Designing a minibinder against a Bellilinea nucleotidyltransferase

The starting design is a helical minibinder of 93 residues that lays its first helix across a nucleotidyltransferase from Bellilinea. All structures and changes in binding described here come from computation, not experiment.

Target sequence, possibly one domain of the protein: MTAMDLEEIRRYVPQIYQIAAKFGISKIFIVGSVARGDQTLHSDLDLLIEIEEGTPLFNVAGFAYECERLIGKKIDVIPLSVIEKQSDQNFYKKIRKEAVPI

Starting binder: HPSEEERREAEAAYIRTKFHFVRTLGGFMFKKGVELDVDFDGEFERLSPEKKLETLSILEEKLKDILSDEEYQQVMEDMKELREALRELLALQ

Modelled complex:
Amino acid sequence: MTAMDLEEIRRYVPQIYQIAAKFGISKIFIVGSVARGDQTLHSDLDLLIEIEEGTPLFNVAGFAYECERLIGKKIDVIPLSVIEKQSDQNFYKKIRKEAVPI
Amino acid sequence: HPSEEERREAEAAYIRTKFHFVRTLGGFMFKKGVELDVDFDGEFERLSPEKKLETLSILEEKLKDILSDEEYQQVMEDMKELREALRELLALQ
């Protein structure tokens, strides 16, 4: 097995957005080690997402589950709405700076 | 009287811990094809912190029959953090 890089993940983008539409996810960014290019063989795929207004938080779990089945990697998902409400705005700025839209 | 910053931090912790709890629990529920009768975005959000804690206690008992021991342990770890955040909100009322 080899570490999945950003180029490999981009091949899944049409299918990821198909799932996103099903669960009310409007925008997806790659963050973390894959976004930085320092992923290892067992790194999680870290996603920052925007959720459509009125979308239940439970839908995020469904989105992550179906994406994990599609890609074969564990996916950590963080909604923008959760991060922006945290008191540590430096962390929010760092995440937004490294975020790679897909 | 609590400071504005203390209240904001407690609310931020609640939002974060609730998300982690719902994410973990939801993942197991989707894998099992099981639905829960708790609306974390509507009815639950309208409850006082005291009533939210009561709801979590009821849910904890139901989850023993639904989740494997390993899954249950993971969800209870997240629920512990959520309970702590709720207790902080209750203390700041």

At one end of that helix, binder Ala12, Ile15 and Arg16 meet the target patch of Val82, Lys85 and Gln86. In the middle, binder Phe19 and Val22 cover hydrophobic surface, and Arg23 pairs with target Glu68. Farther along, binder Phe30 and Lys31 rest against target Tyr65. The binder's second helix adds Phe40 and Asp41, beside target Pro56, Leu57 and Phe58. Each mutant is compared with the parent sequence, meaning the best design so far.

1. What does A12W/R23F/G26F/K31L do? Binder Ala12 has a backbone hydrogen bond to target Gln86, Arg23 engages target Ala61, Glu68 and Ile75, Gly26 grazes target Phe58 and Ala61, and Lys31 lies on target Tyr65. Predicted affinity is far lower, and no reliable binding mode emerges. Crowding and the loss of the salt bridge are plausible causes, though the swaps cannot be separated.

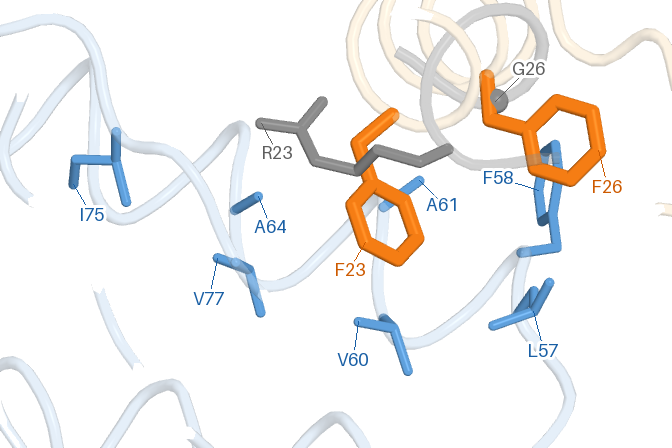
R23F and G26F near target Phe58, Ala61 and Ile75, with old side chains gray, new ones orange and target residues blue. Here and below, any dashes link polar atoms that lie close in one sampled model; the text goes by what most predictions agree on, which may be fewer bonds.

2. Binder Arg16 hydrogen-bonds to target Gln86, so how does R16L fare? The swap is computed to be favorable, and this mutant becomes the parent sequence. Leu16 packs against the same glutamine. A compact nonpolar side chain may suit this spot because it covers surface without the cost of immobilizing a long, charged arginine.

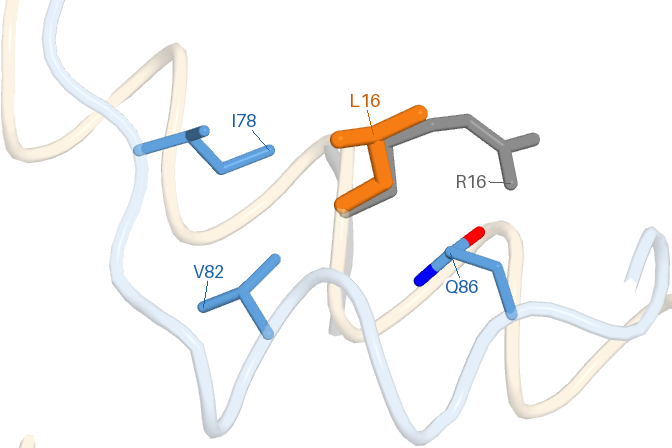
R16L beside target Ile78, Val82 and Gln86.

3. What follows from K18F/V22Y/F30L? On the first helix, Lys18 brushes target Leu57, Val22 sits on target Leu57 and Phe58, and Phe30 covers target Phe23, Phe58, Ala61 and Gly62. Predicted affinity decreases sharply, and the binder's placement becomes uncertain. Tyrosine may be too large for position 22, or leucine a poor substitute for the ring at 30.

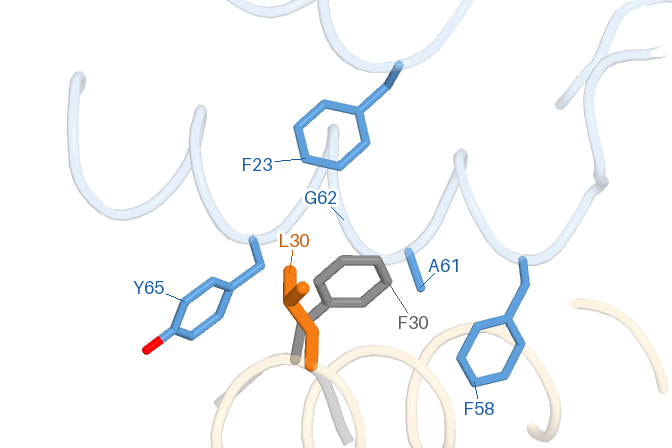
F30L among target Phe23, Phe58, Ala61 and Tyr65.

4. How does A12L alone behave, given that binder Ala12 lies against target Gln86 and bonds to it through the backbone? It is computed to be strongly unfavorable, leaving no dependable pose. The helix probably approaches the target too closely here to accommodate leucine.

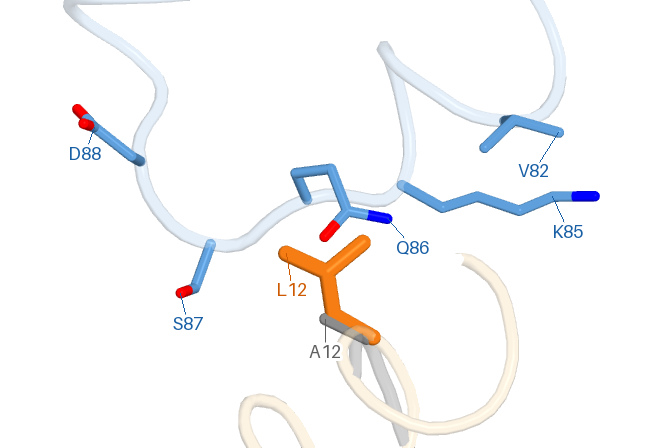
A12L, laid onto the parent's pose, near target Lys85, Gln86 and Ser87.

5. What about M29L, at a first-helix position with no steady target contact? Predicted affinity is much lower, and the complex cannot be modelled with confidence. The contacts do not explain this result.

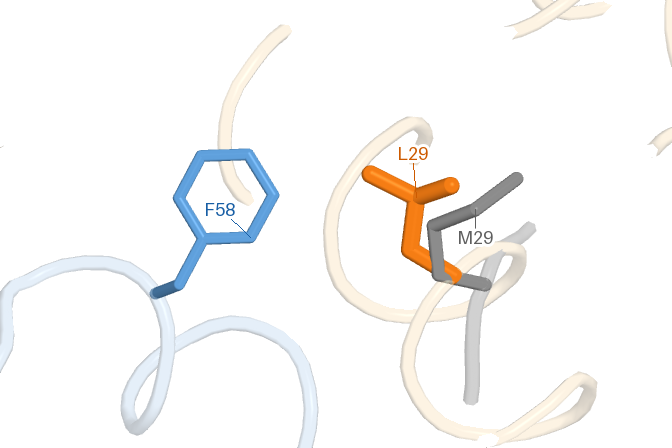
M29L near target Phe58.

6. What is the effect of E9G/I15G/G26P/V38I? Binder Ile15 rests on target Val82 and Lys85. The others make only light contact: Glu9 with target Ser87, Gly26 with target Phe58 and Ala61, and loop residue Val38 with target Phe58. Predicted affinity falls steeply, with no clear docking position. Two new glycines and a mid-helix proline could destabilize the main binding helix.

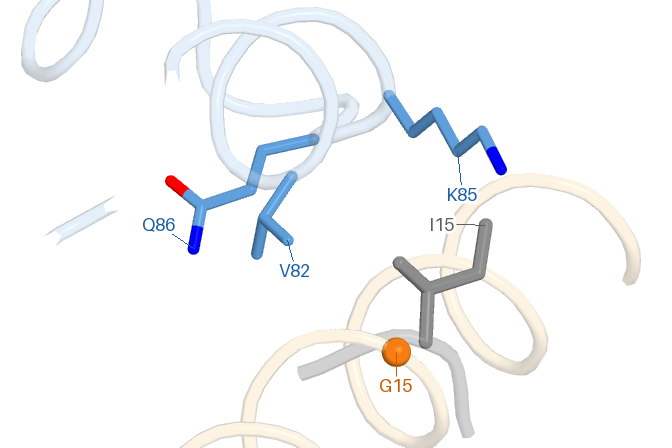
I15G beside target Val82, Lys85 and Gln86.

7. Does K51E matter, reversing a charge on the binder's third helix where Lys51 has no lasting target contact? Predicted affinity is essentially unchanged, and the parent sequence stays. Glu51 also makes no steady contact, which probably explains the indifference.

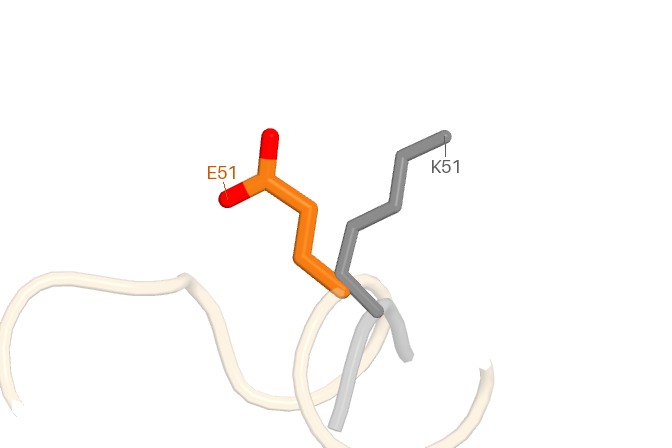
K51E, with no target residue close enough to be drawn.

8. How does L16F/L25N/K31L compare, when the old side chains lie on target Gln86, Phe58 and Tyr65, respectively? The mutant is computed to be highly unfavorable and has no trustworthy pose. Asparagine is likely a poor partner for an aromatic ring and a weaker helix former than leucine, but either other swap could contribute.

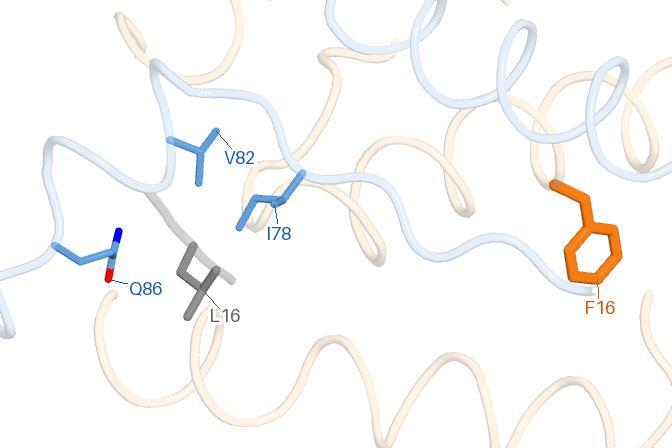
L16F, laid onto the parent's pose, near target Ile78, Val82 and Gln86.

9. What happens with A13N/I15R/R23W/L36P? Binder Ala13 has no steady partner, Ile15 touches target Val82 and Lys85, Arg23 bonds to target Glu68 and the Ile75 backbone, and loop residue Leu36 skims target Phe58. Predicted affinity is lower. Trp23 spreads over target Val60, Ala61, Ala64, Asp76 and Val77, and Pro36 settles on target Phe58, while Arg15 keeps only target Lys85 and Asn13 stays clear. The added packing apparently fails to repay the lost contacts, including arginine's polar bonds.

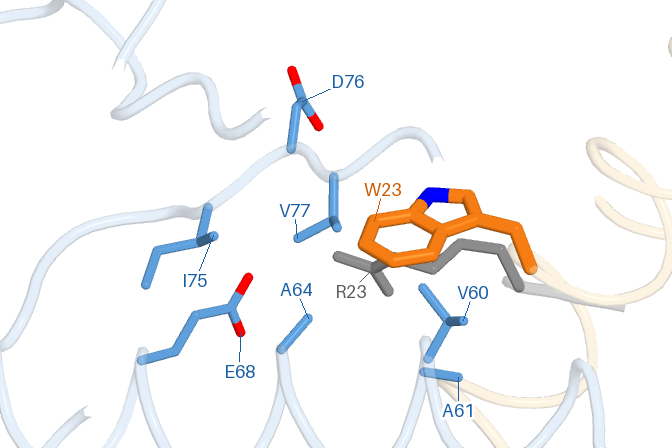
R23W among target Val60, Ala61, Glu68, Ile75 and Val77.

10. What does I15Q do by itself, where binder Ile15 meets target Val82 and Lys85? Predicted affinity decreases. Gln15 only grazes the valine and no longer rests on the lysine, suggesting that this flexible polar side chain gives up packing and supplies nothing in return.

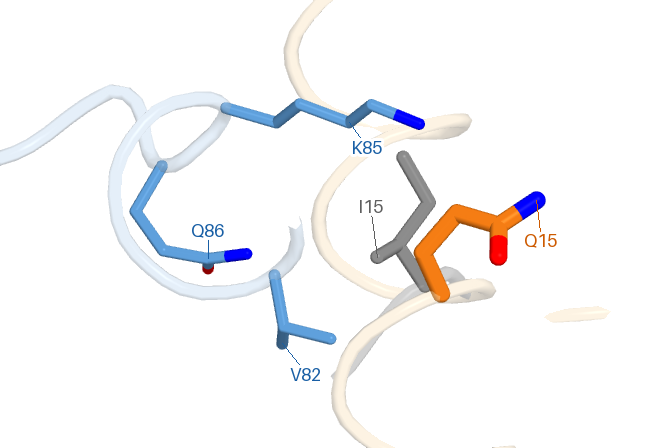
I15Q beside target Val82, Lys85 and Gln86.

11. Binder Leu16 leans on target Gln86; what comes of moving its branch point with L16I? Predicted affinity is about the same, so leucine stays. Ile16 reaches target Lys85 as well as Gln86, and binder Lys18 gains target Leu57. However, binder Ala12 loses its bond and packing with target Gln86, and Ile15 leaves target Val82. The gains and losses seem to cancel.

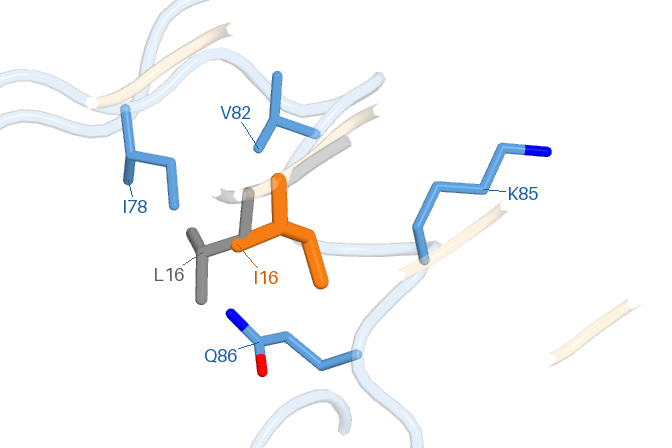
L16I near target Ile78, Val82, Lys85 and Gln86.

12. Where does A12V/K18L/G27F/D41A lead? Binder Ala12 adjoins target Gln86, Lys18 and Gly27 lightly touch target Leu57 and Ala61, respectively, and Asp41 packs by target Pro56 and Leu57, hydrogen-bonding to the latter's backbone. The combination is computed to be very unfavorable, with no settled binding mode. Alanine cannot make aspartate's side-chain bond, and bulk at 12 or 27 may push the helix away.

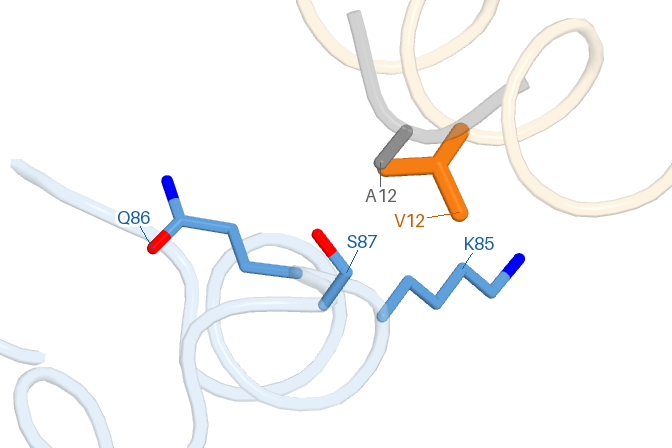
A12V beside target Lys85, Gln86 and Ser87.

13. How does V22L/F30Y/L36P fare? Binder Val22 contacts target Leu57 and Phe58, Phe30 covers target Phe23, Phe58, Ala61 and Gly62, and Leu36 just reaches target Phe58. Predicted affinity increases, and all three swaps enter the parent sequence. Leu22 keeps valine's partners, while Tyr30 lies against target Phe23, Gly62, Tyr65 and Glu66, hydrogen-bonding to the glutamate. Binder Pro36 and Met29 now press on target Phe58 as binder Phe40 leaves it, and Arg23 loses target Ala61. The new bond or the rearranged packing may be responsible, but no swap is isolated.

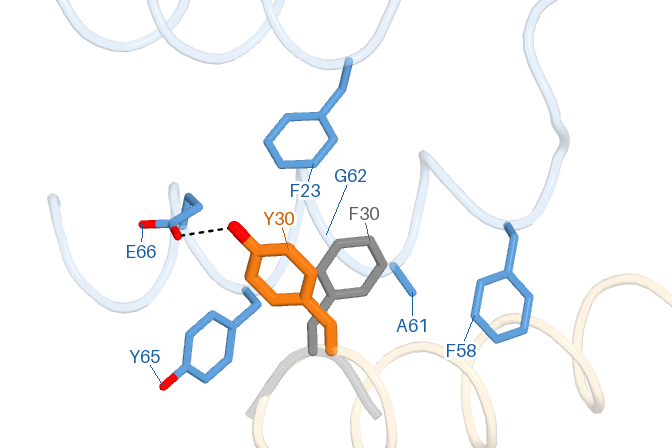
F30Y among target Phe23, Gly62, Tyr65 and Glu66.

14. What results from L16I/L22I/M29I, given that binder Leu16 touches target Gln86, Leu22 target Leu57 and Phe58, and Met29 target Phe58? The mutant is computed to be roughly neutral and is not kept. The isoleucines retain those partners and Ile16 adds target Lys85, but binder Ala12 and Ile15 again lose target Gln86 and Val82, respectively. These sites appear to tolerate aliphatic side chains of similar size.

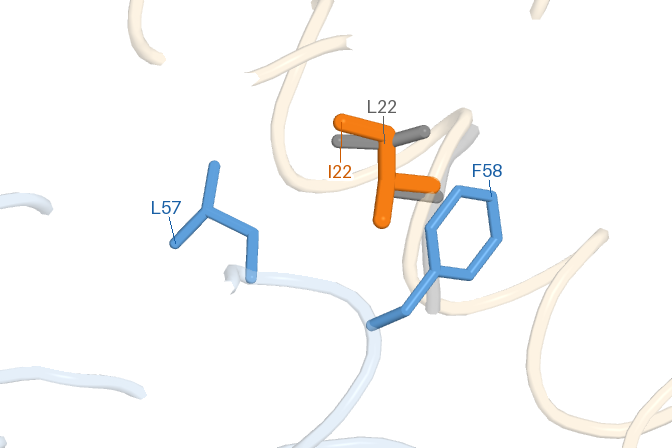
L22I beside target Leu57 and Phe58.

15. What does A12V/I15L/R23L/G27K do? Binder Ala12 and Ile15 face target Val82, Lys85 and Gln86, Arg23 engages target Glu68, Ile75 and Val77, and Gly27 brushes target Ala61. Lower affinity is predicted. Lys27 takes over the salt bridge to target Glu68 and the bond to the Ile75 backbone, while Leu23 sits on target Val60 and Ala61 and Asp41 gains packing on target Leu57. Yet Val12 lacks the backbone bond, Leu15 misses target Val82, and binder Leu22 and Leu25 come off target Phe58. Recreating the polar links probably cannot offset those losses.

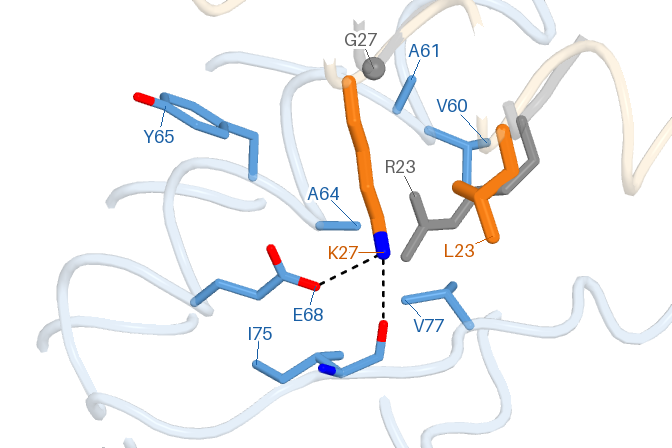
R23L and G27K near target Val60, Ala61, Glu68 and Ile75.

16. How does E9M/L22F/G27S/M29E compare? Binder Glu9 and Gly27 skim target Ser87 and Ala61, respectively, while Leu22 and Met29 share target Phe58, with Leu22 also on target Leu57. Predicted affinity decreases greatly, and no convincing complex forms. A ring at 22 may overfill the site, as suspected for tyrosine, and glutamate at 29 would put charge beside a hydrophobic patch.

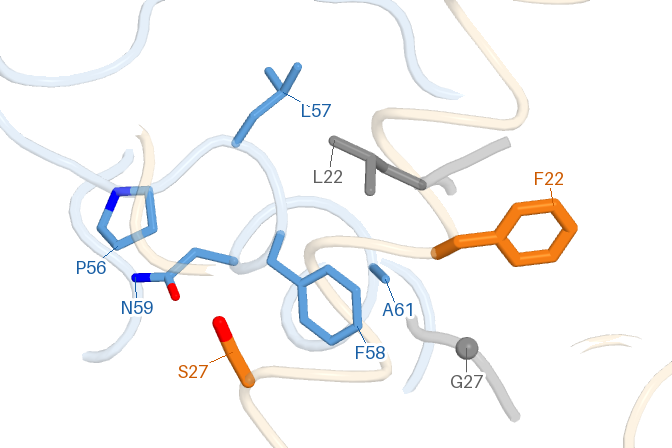
L22F and G27S, laid onto the parent's pose, near target Leu57, Phe58 and Ala61.

17. What follows from A12Y/I15F/F19R/Y30F? Binder Ala12 bonds to target Gln86, Ile15 meets target Val82 and Lys85, Phe19 nestles among target Leu57, Val60, Ile78, Pro79 and Val82, and Tyr30 bonds to target Glu66. Predicted affinity is far lower, and the pose is unresolved. Burying arginine among nonpolar groups is a likely penalty, as is bulk at 12, though neither is tested alone here.

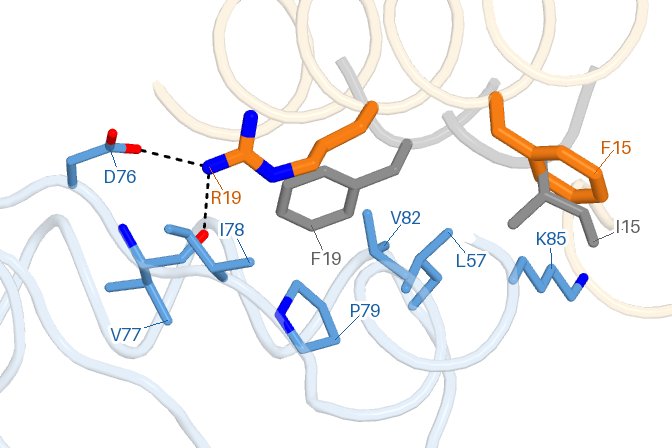
F19R and I15F near target Leu57, Ile78, Pro79, Val82 and Lys85.

18. What happens with E9K/A12G/I15S/V38P? Binder Glu9 grazes target Ser87, Ala12 sits against target Gln86, Ile15 lies on target Val82 and Lys85, and loop residue Val38 has no steady partner. Predicted affinity is higher, and the mutant becomes the parent sequence. Lys9 packs against target Ser87, Gly12 keeps the backbone bond, Ser15 retains target Lys85, and Pro38 brushes target Pro56. Binder Leu16 gains target Val82, and Arg23 and Tyr30 gain target Ala61, although Tyr30 loses target Glu66 and Met29 loses target Phe58. Smaller residues at 12 and 15 may let the helix settle closer, but the credit belongs to the set.

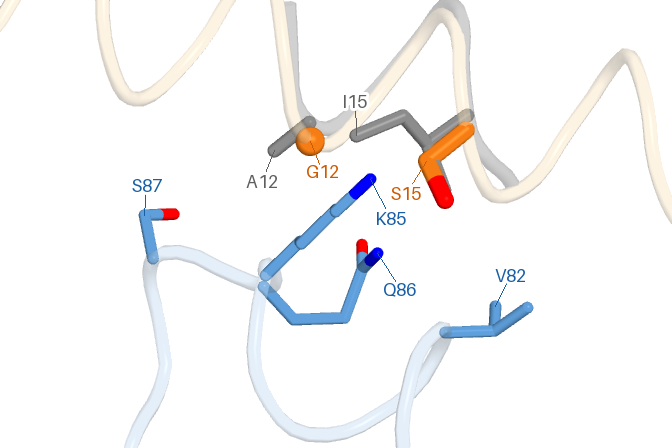
I15S and A12G beside target Val82, Lys85, Gln86 and Ser87.

The best design overall is mutant 18, which carries E9K/A12G/I15S/R16L/V22L/F30Y/L36P/V38P. Its predicted affinity is far higher than that of the start, and its interface is modelled with confidence.

Final binder: HPSEEERRKAEGAYSLTKFHFLRTLGGFMYKKGVEPDPDFDGEFERLSPEKKLETLSILEEKLKDILSDEEYQQVMEDMKELREALRELLALQ

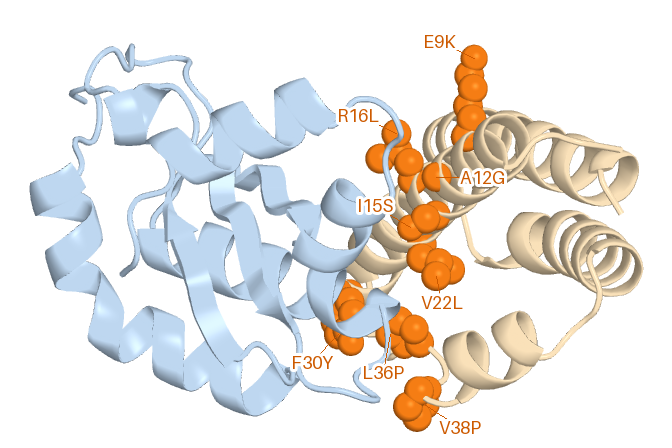
The whole final complex, with the target pale blue, the binder pale orange and side chains that differ from the start as orange spheres.

The predictions favor a binding helix with a hydrophobic center. Binder Phe19 covers target Val60, Val77, Ile78, Pro79 and Val82, while Leu22, Leu25, Pro36 and Phe40 gather around target Phe58. Position 22 suits leucine or isoleucine, and an aromatic ring at 30 spans target Phe23, Ala61, Gly62 and Tyr65, with binder Lys31 also on that tyrosine. Polar anchors flank this center: binder Arg23 links to target Glu68 and the Ile75 backbone, and binder Asp41 to the backbone of target Leu57.

Near target Gln86, the predictions favor glycine or alanine at binder position 12 and leucine or isoleucine at 16. Position 15 seems to depend on its neighbors, since glutamine alone is unfavorable while serine is accepted in a set that includes Gly12. The clearest things to avoid are bulk at 12 and the unexplained M29L. Evidence from combined swaps also argues, less firmly, against aromatic rings at 22, charge at 19, hydrophobic replacements for Arg23, and proline in the middle of the binding helix.